# Variants of a minibinder against a biotin/lipoyl-binding carrier protein

The starting design is a 71-residue helical minibinder that sits against strands and loops of a biotin/lipoyl-binding carrier protein from Actinomycetes.

Target sequence: MAARERVSHRYAAKRNPTSKETGMSDEIRAEMVANVWKITTEVGAEVSEGDTLVILESMKMEIPVVAESEGTVSRIAVNEGDVVQEGDLIAVIG

Starting design: QERFRRRVPPRLRPRYDRMRAVGRRLIYEGASPAELLMRMREKYGGEPPELFWIIQKVLILDYIRIRRAMQ

Binder helix 4 lays W53, Q56, K57, I60 and L61 along the target strand that carries E62, P64 and V66. Further along, binder I64 meets target E68, and binder R65, R67 and R68 form salt bridges with target loop residues E49, E31 and E68, respectively. Helix 3 sets P33, A34, L37, M38 and R41 against target E31 and a hydrophobic patch of M32, M59, M61 and I63. Helix 1 brings R3 and F4 to the target's E49–D51 loop.

All structures are computed, as is every verdict on whether a replacement helps, harms or leaves binding alone; nothing is measured. Each round is compared with the baseline, the best design up to that point.

## Helix 4 and the target strand

Round 1 makes W53M and Q56L in helix 4, and the variant is predicted to bind worse. M53 still reaches target P64 but gives up the tryptophan's contact with target E62. L56 cannot make the glutamine's hydrogen bond to the E62 backbone, only grazes that residue and leaves P64. New contacts from binder L37 to target M32 and from binder R41 to the target M59 backbone apparently do not compensate.

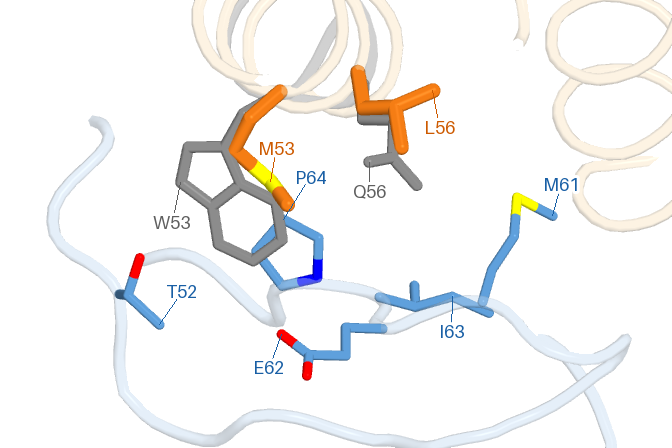
W53M and Q56L near target E62 and P64, with old side chains gray, new ones orange and target residues blue. Dashes in these pictures mark polar contacts in a single prediction; the discussion ignores those that don't recur across predictions.

Round 2 pairs R41P in helix 3 with I60L in helix 4 and is predicted to diminish binding greatly. In the baseline, R41 rests on target M61 and I60 on target P64. The variant cannot be placed reliably, so its contacts are unknown. Proline may distort helix 3, though leucine's different branching could also matter.

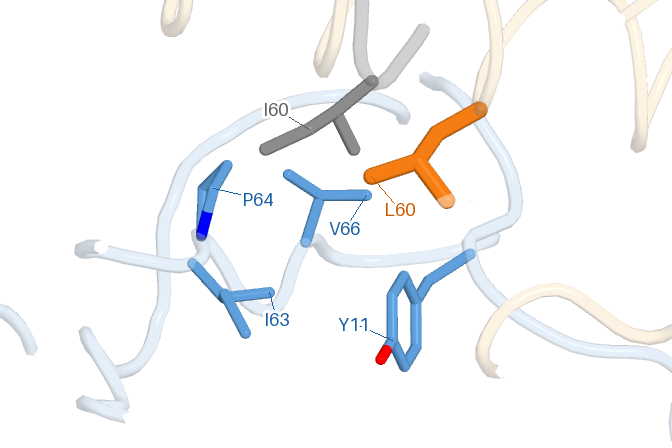
I60L beside target I63, P64 and V66.

Round 3, with F4K in helix 1 and I60F in helix 4, is predicted to bind far worse. The original residues lie against target G50 and P64, respectively, and no dependable arrangement emerges without them. An aromatic ring may be too bulky over P64, but the lysine's effect cannot be separated out.

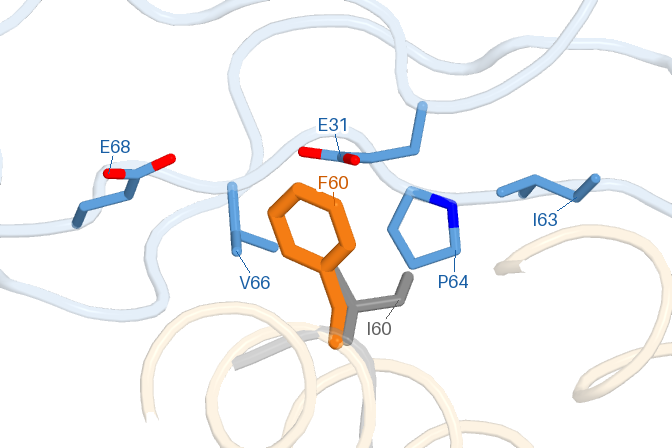
I60F laid onto the earlier design's pose, near target I63, P64 and V66.

## The methionine patch and the acidic loops

Round 4 introduces L37K in helix 3 and R67M in helix 4, for a large predicted loss of binding. L37 ordinarily covers target I63, while R67 pairs with target E31. The variant's position is uncertain, but the chemistry suggests a mismatch at both sites: a charge faces a hydrophobic surface, and a neutral chain faces an acid.

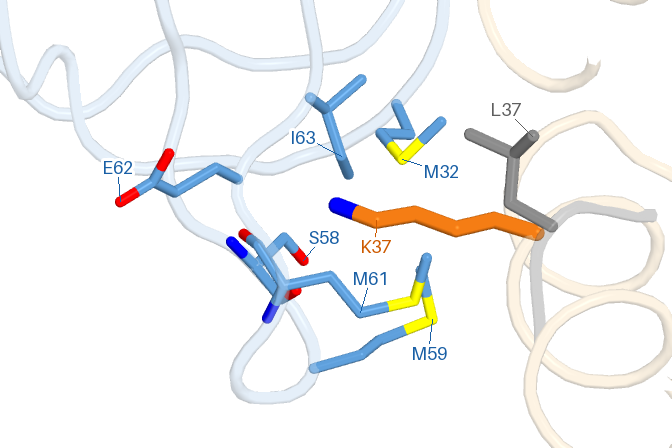
L37K laid onto the earlier design's pose, among target M32, M59, M61 and I63.

In round 5, P33V in helix 3 and R68L in helix 4 are predicted to diminish binding sharply. Binder P33 touches target E31 in the baseline, and binder R68 bridges to target E68. Leucine cannot keep that charge pair, a plausible cost, although without a trustworthy model of the complex the valine cannot be cleared.

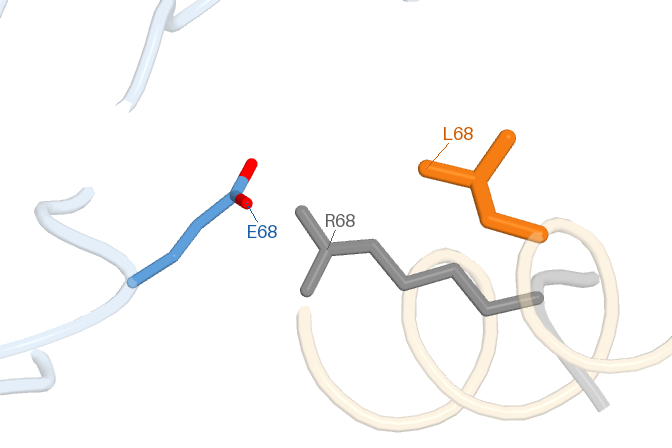
Binder R68L laid onto the earlier design's pose, opposite target E68.

Round 6 changes helix 4 with Q56M and R65A and is predicted to bind much worse. Methionine lacks the amide that bonds to the backbone of target E62, and alanine cannot form the salt bridge to target E49. Losing these polar anchors may be why the variant finds no convincing placement.

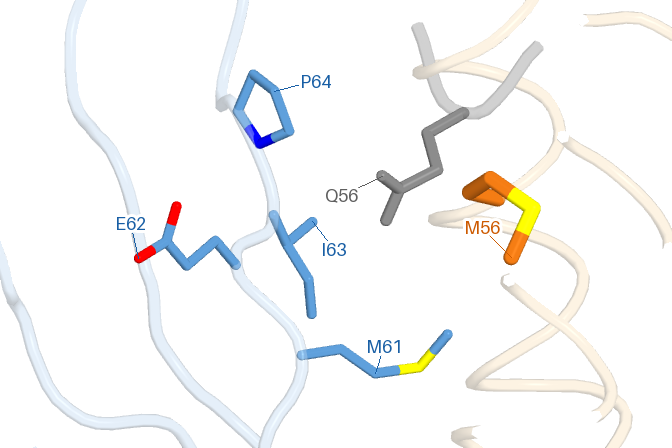
Q56M beside target M61, E62, I63 and P64.

Round 7 combines A34G in helix 3 with R65P in helix 4, and predicted binding falls steeply. Glycine removes the methyl group that nestles against target M32 and M59, while proline removes the partner of target E49. Both residues also tend to destabilize helices, which could contribute to the unresolved binding mode.

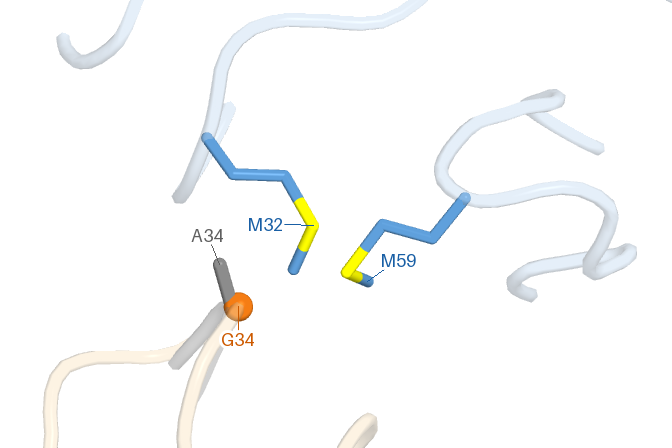
A34G laid onto the earlier design's pose, next to target M32 and M59.

Round 8 tries R41W in helix 3 with I64S in helix 4; the variant is predicted to bind far worse. Baseline R41 leans on target M61 and I64 on target E68, but the new contacts cannot be read with confidence. A rigid indole may fit poorly where a flexible arginine lies, and serine offers less surface than isoleucine.

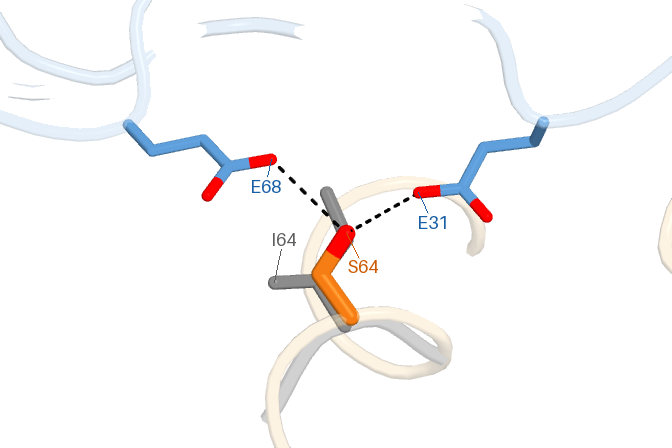
I64S with target E31 and E68.

## The target's G50 loop and the strand's flanks

Round 9 brings F4W in helix 1 and K57H in helix 4, which are predicted to diminish binding greatly. F4 lies against target G50. K57 hydrogen-bonds to the G50 backbone and to target T52 while stretching across target P64 and V66. Histidine is probably too short to do all this, and tryptophan may crowd the loop, but the modelled complex is too uncertain to tell.

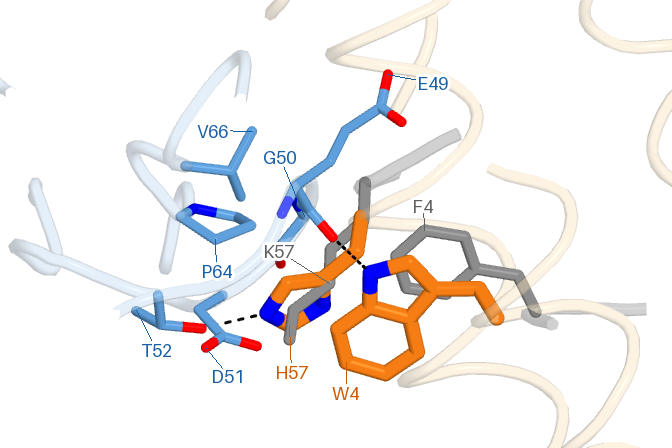
K57H and F4W around target G50, T52, P64 and V66.

With R41Q in helix 3 and R67N in helix 4, round 10 is predicted to bind much worse. The arginines that meet target M61 and E31 both become shorter, neutral amides, and no reliable docking results. Reduced positive charge may suit this acidic face of the target poorly.

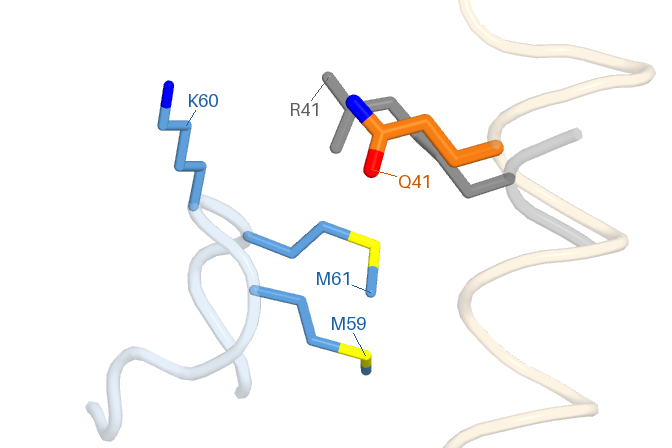
R41Q near target M59, K60 and M61.

Round 11 puts K57G and L61R into helix 4, with a large drop in predicted binding. Glycine deletes the side chain that links the target's G50 loop to its strand. Arginine places a charge where leucine covers target V66 and E68. Either could account for the lack of a well-defined complex, and the starting design remains the baseline.

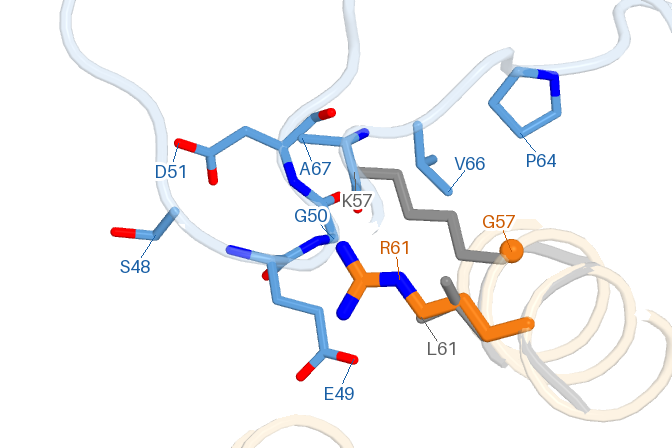
K57G and L61R laid onto the earlier design's pose, near target E49, G50, P64 and V66.

## Helix 3 beside target E31 and M32

Round 12 makes P33L in helix 3 and Q71L at the C-terminus, and the pair is predicted to boost binding greatly. L33 keeps the proline's contact with target E31 and extends to target M32, while binder R41 gains a hydrogen bond to the target K60 backbone. Position 71 has no lasting target contact before or after, so wider hydrophobic coverage by L33 is the likelier explanation. Both replacements enter the baseline.

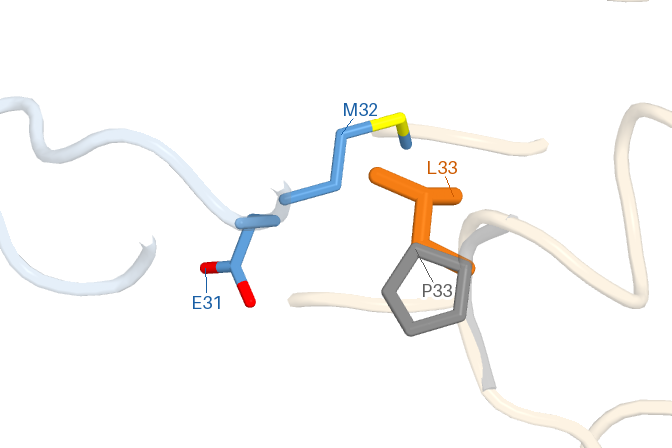
P33L by target E31 and M32, with the earlier binder laid onto the variant's pose.

Round 13 adds A34I in helix 3 and I60V in helix 4 and is predicted to bind far worse. I34 meets target M61 and I63 instead of the alanine's M32 and M59, while V60 stays on target P64. Binder L37, W53 and Q56 lose their packing against target M61, E62 and P64, respectively. The larger residue at 34 may push the interface out of register, though the smaller valine could contribute. Neither is kept.

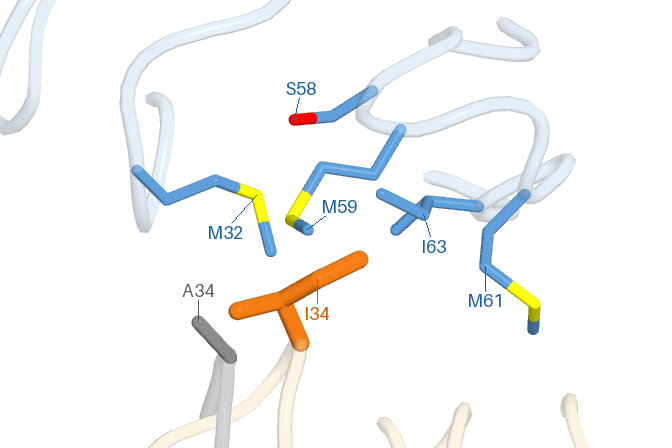
A34I among target M32, M59, M61 and I63.

In round 14, L33E in helix 3 and Q56M in helix 4 are predicted to diminish binding severely. Glutamate would bring a negative charge to where leucine covers target E31 and M32, and methionine again forfeits the bond to the target E62 backbone. These remain inferences, since the variant has no credible placement. The baseline stands.

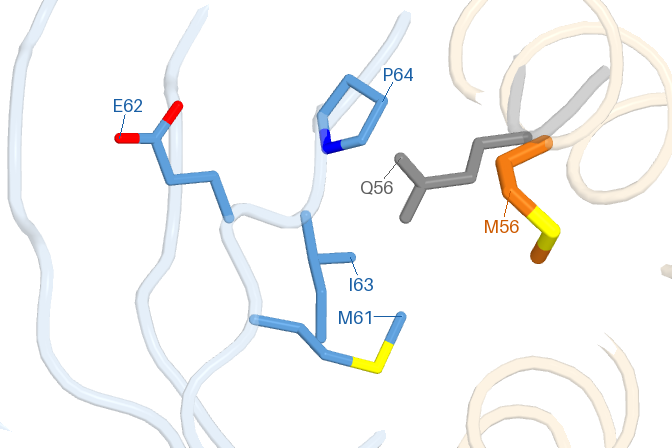
Q56M laid onto the earlier design's pose, beside target E62 and P64.

## Helix 1 and the binder's termini

Round 15 makes Q1S at the N-terminus and R7Q in helix 1, and the variant is predicted to bind better. Residue 1 only brushes target E49 in either form, and residue 7 holds no persistent contact. Binder L61 picks up a contact with target E68, one also seen in the starting design, but the replaced residues' own contacts do not explain the gain. Both replacements are carried forward.

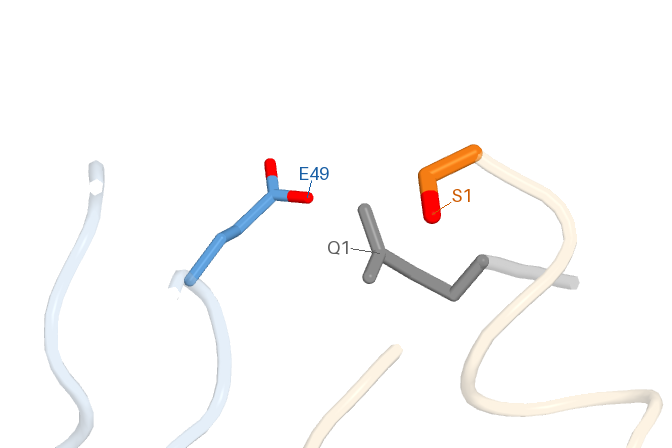
Q1S near target E49.

Round 16 joins F4L in helix 1 to the C-terminal reversion L71Q and is predicted to boost binding. L4 sits on target G50 as the phenylalanine does, and Q71 has no steady partner. The backbone of binder S1 now hydrogen-bonds to target E49, and binder R3 reaches target S48, so the smaller leucine may let helix 1 settle against the loop. This becomes the baseline, which also suggests that L71 is dispensable.

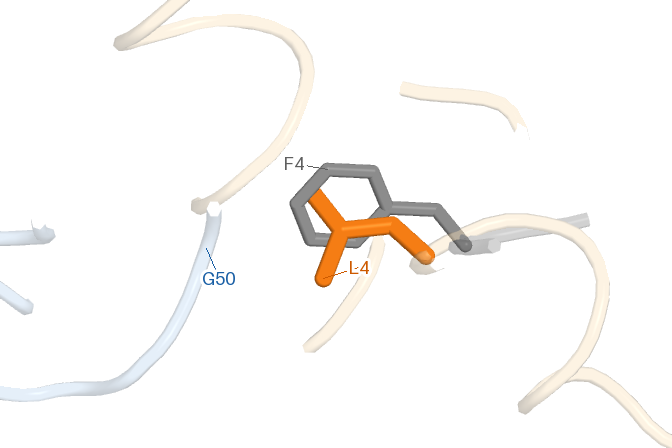
F4L against target G50.

## Helices 3 and 4 at the patch and its rim

Round 17 tests L37F in helix 3 with I64H in helix 4, and predicted binding is about unchanged. F37 covers target M61 and I63, as leucine does. H64 retains the isoleucine's contacts with target E31 and E68 and adds hydrogen bonds to both, while binder I60 gains target V66. However, binder S1 loses its bond to target E49, binder F52 leaves target M61, and binder R65 releases the target E68 backbone. Gains and losses seem to cancel, and neither replacement is kept.

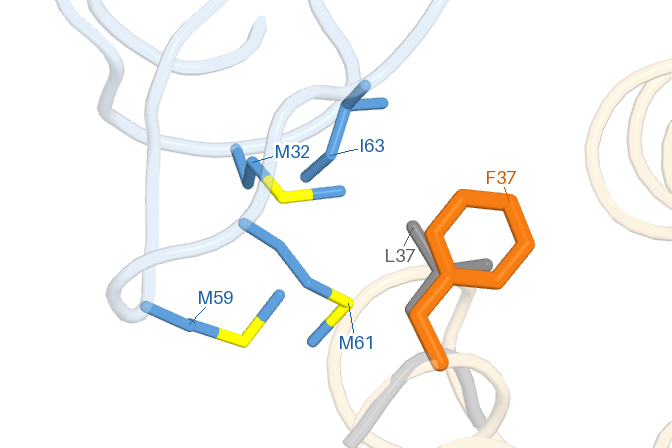
L37F among target M32, M59, M61 and I63.

## The whole interface

The best design is the round 16 variant, which carries Q1S, F4L, R7Q and P33L and is predicted to bind far better than the start, with a confidently modelled interface.

Final design: SERLRRQVPPRLRPRYDRMRAVGRRLIYEGASLAELLMRMREKYGGEPPELFWIIQKVLILDYIRIRRAMQ

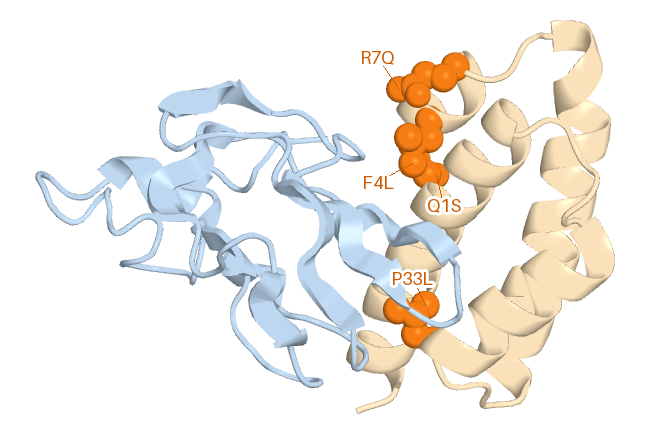
The final complex, with the target pale blue, the binder pale orange and side chains that differ from the start as orange spheres.

The predictions favor a binder that covers the target's methionine patch with well-sized hydrophobic side chains: leucine at 33, a small alanine at 34, leucine or perhaps phenylalanine at 37, and M38 and the long R41 alongside. Along the target strand, they favor a broad W53, Q56 and K57 for hydrogen bonds to the target backbone, and aliphatic I60 and L61 over target P64 and V66. At the edges, binder R3, R65 and R68 complement target D51, E49 and E68, and leucine at binder position 4 suits target G50.

The predictions disfavor charges at binder positions 33 and 37, added bulk at 34, new prolines or glycines within the contact helices, and removal of the polar anchors or interface arginines. Because every replacement is tested with a partner, these single-position preferences remain inferences.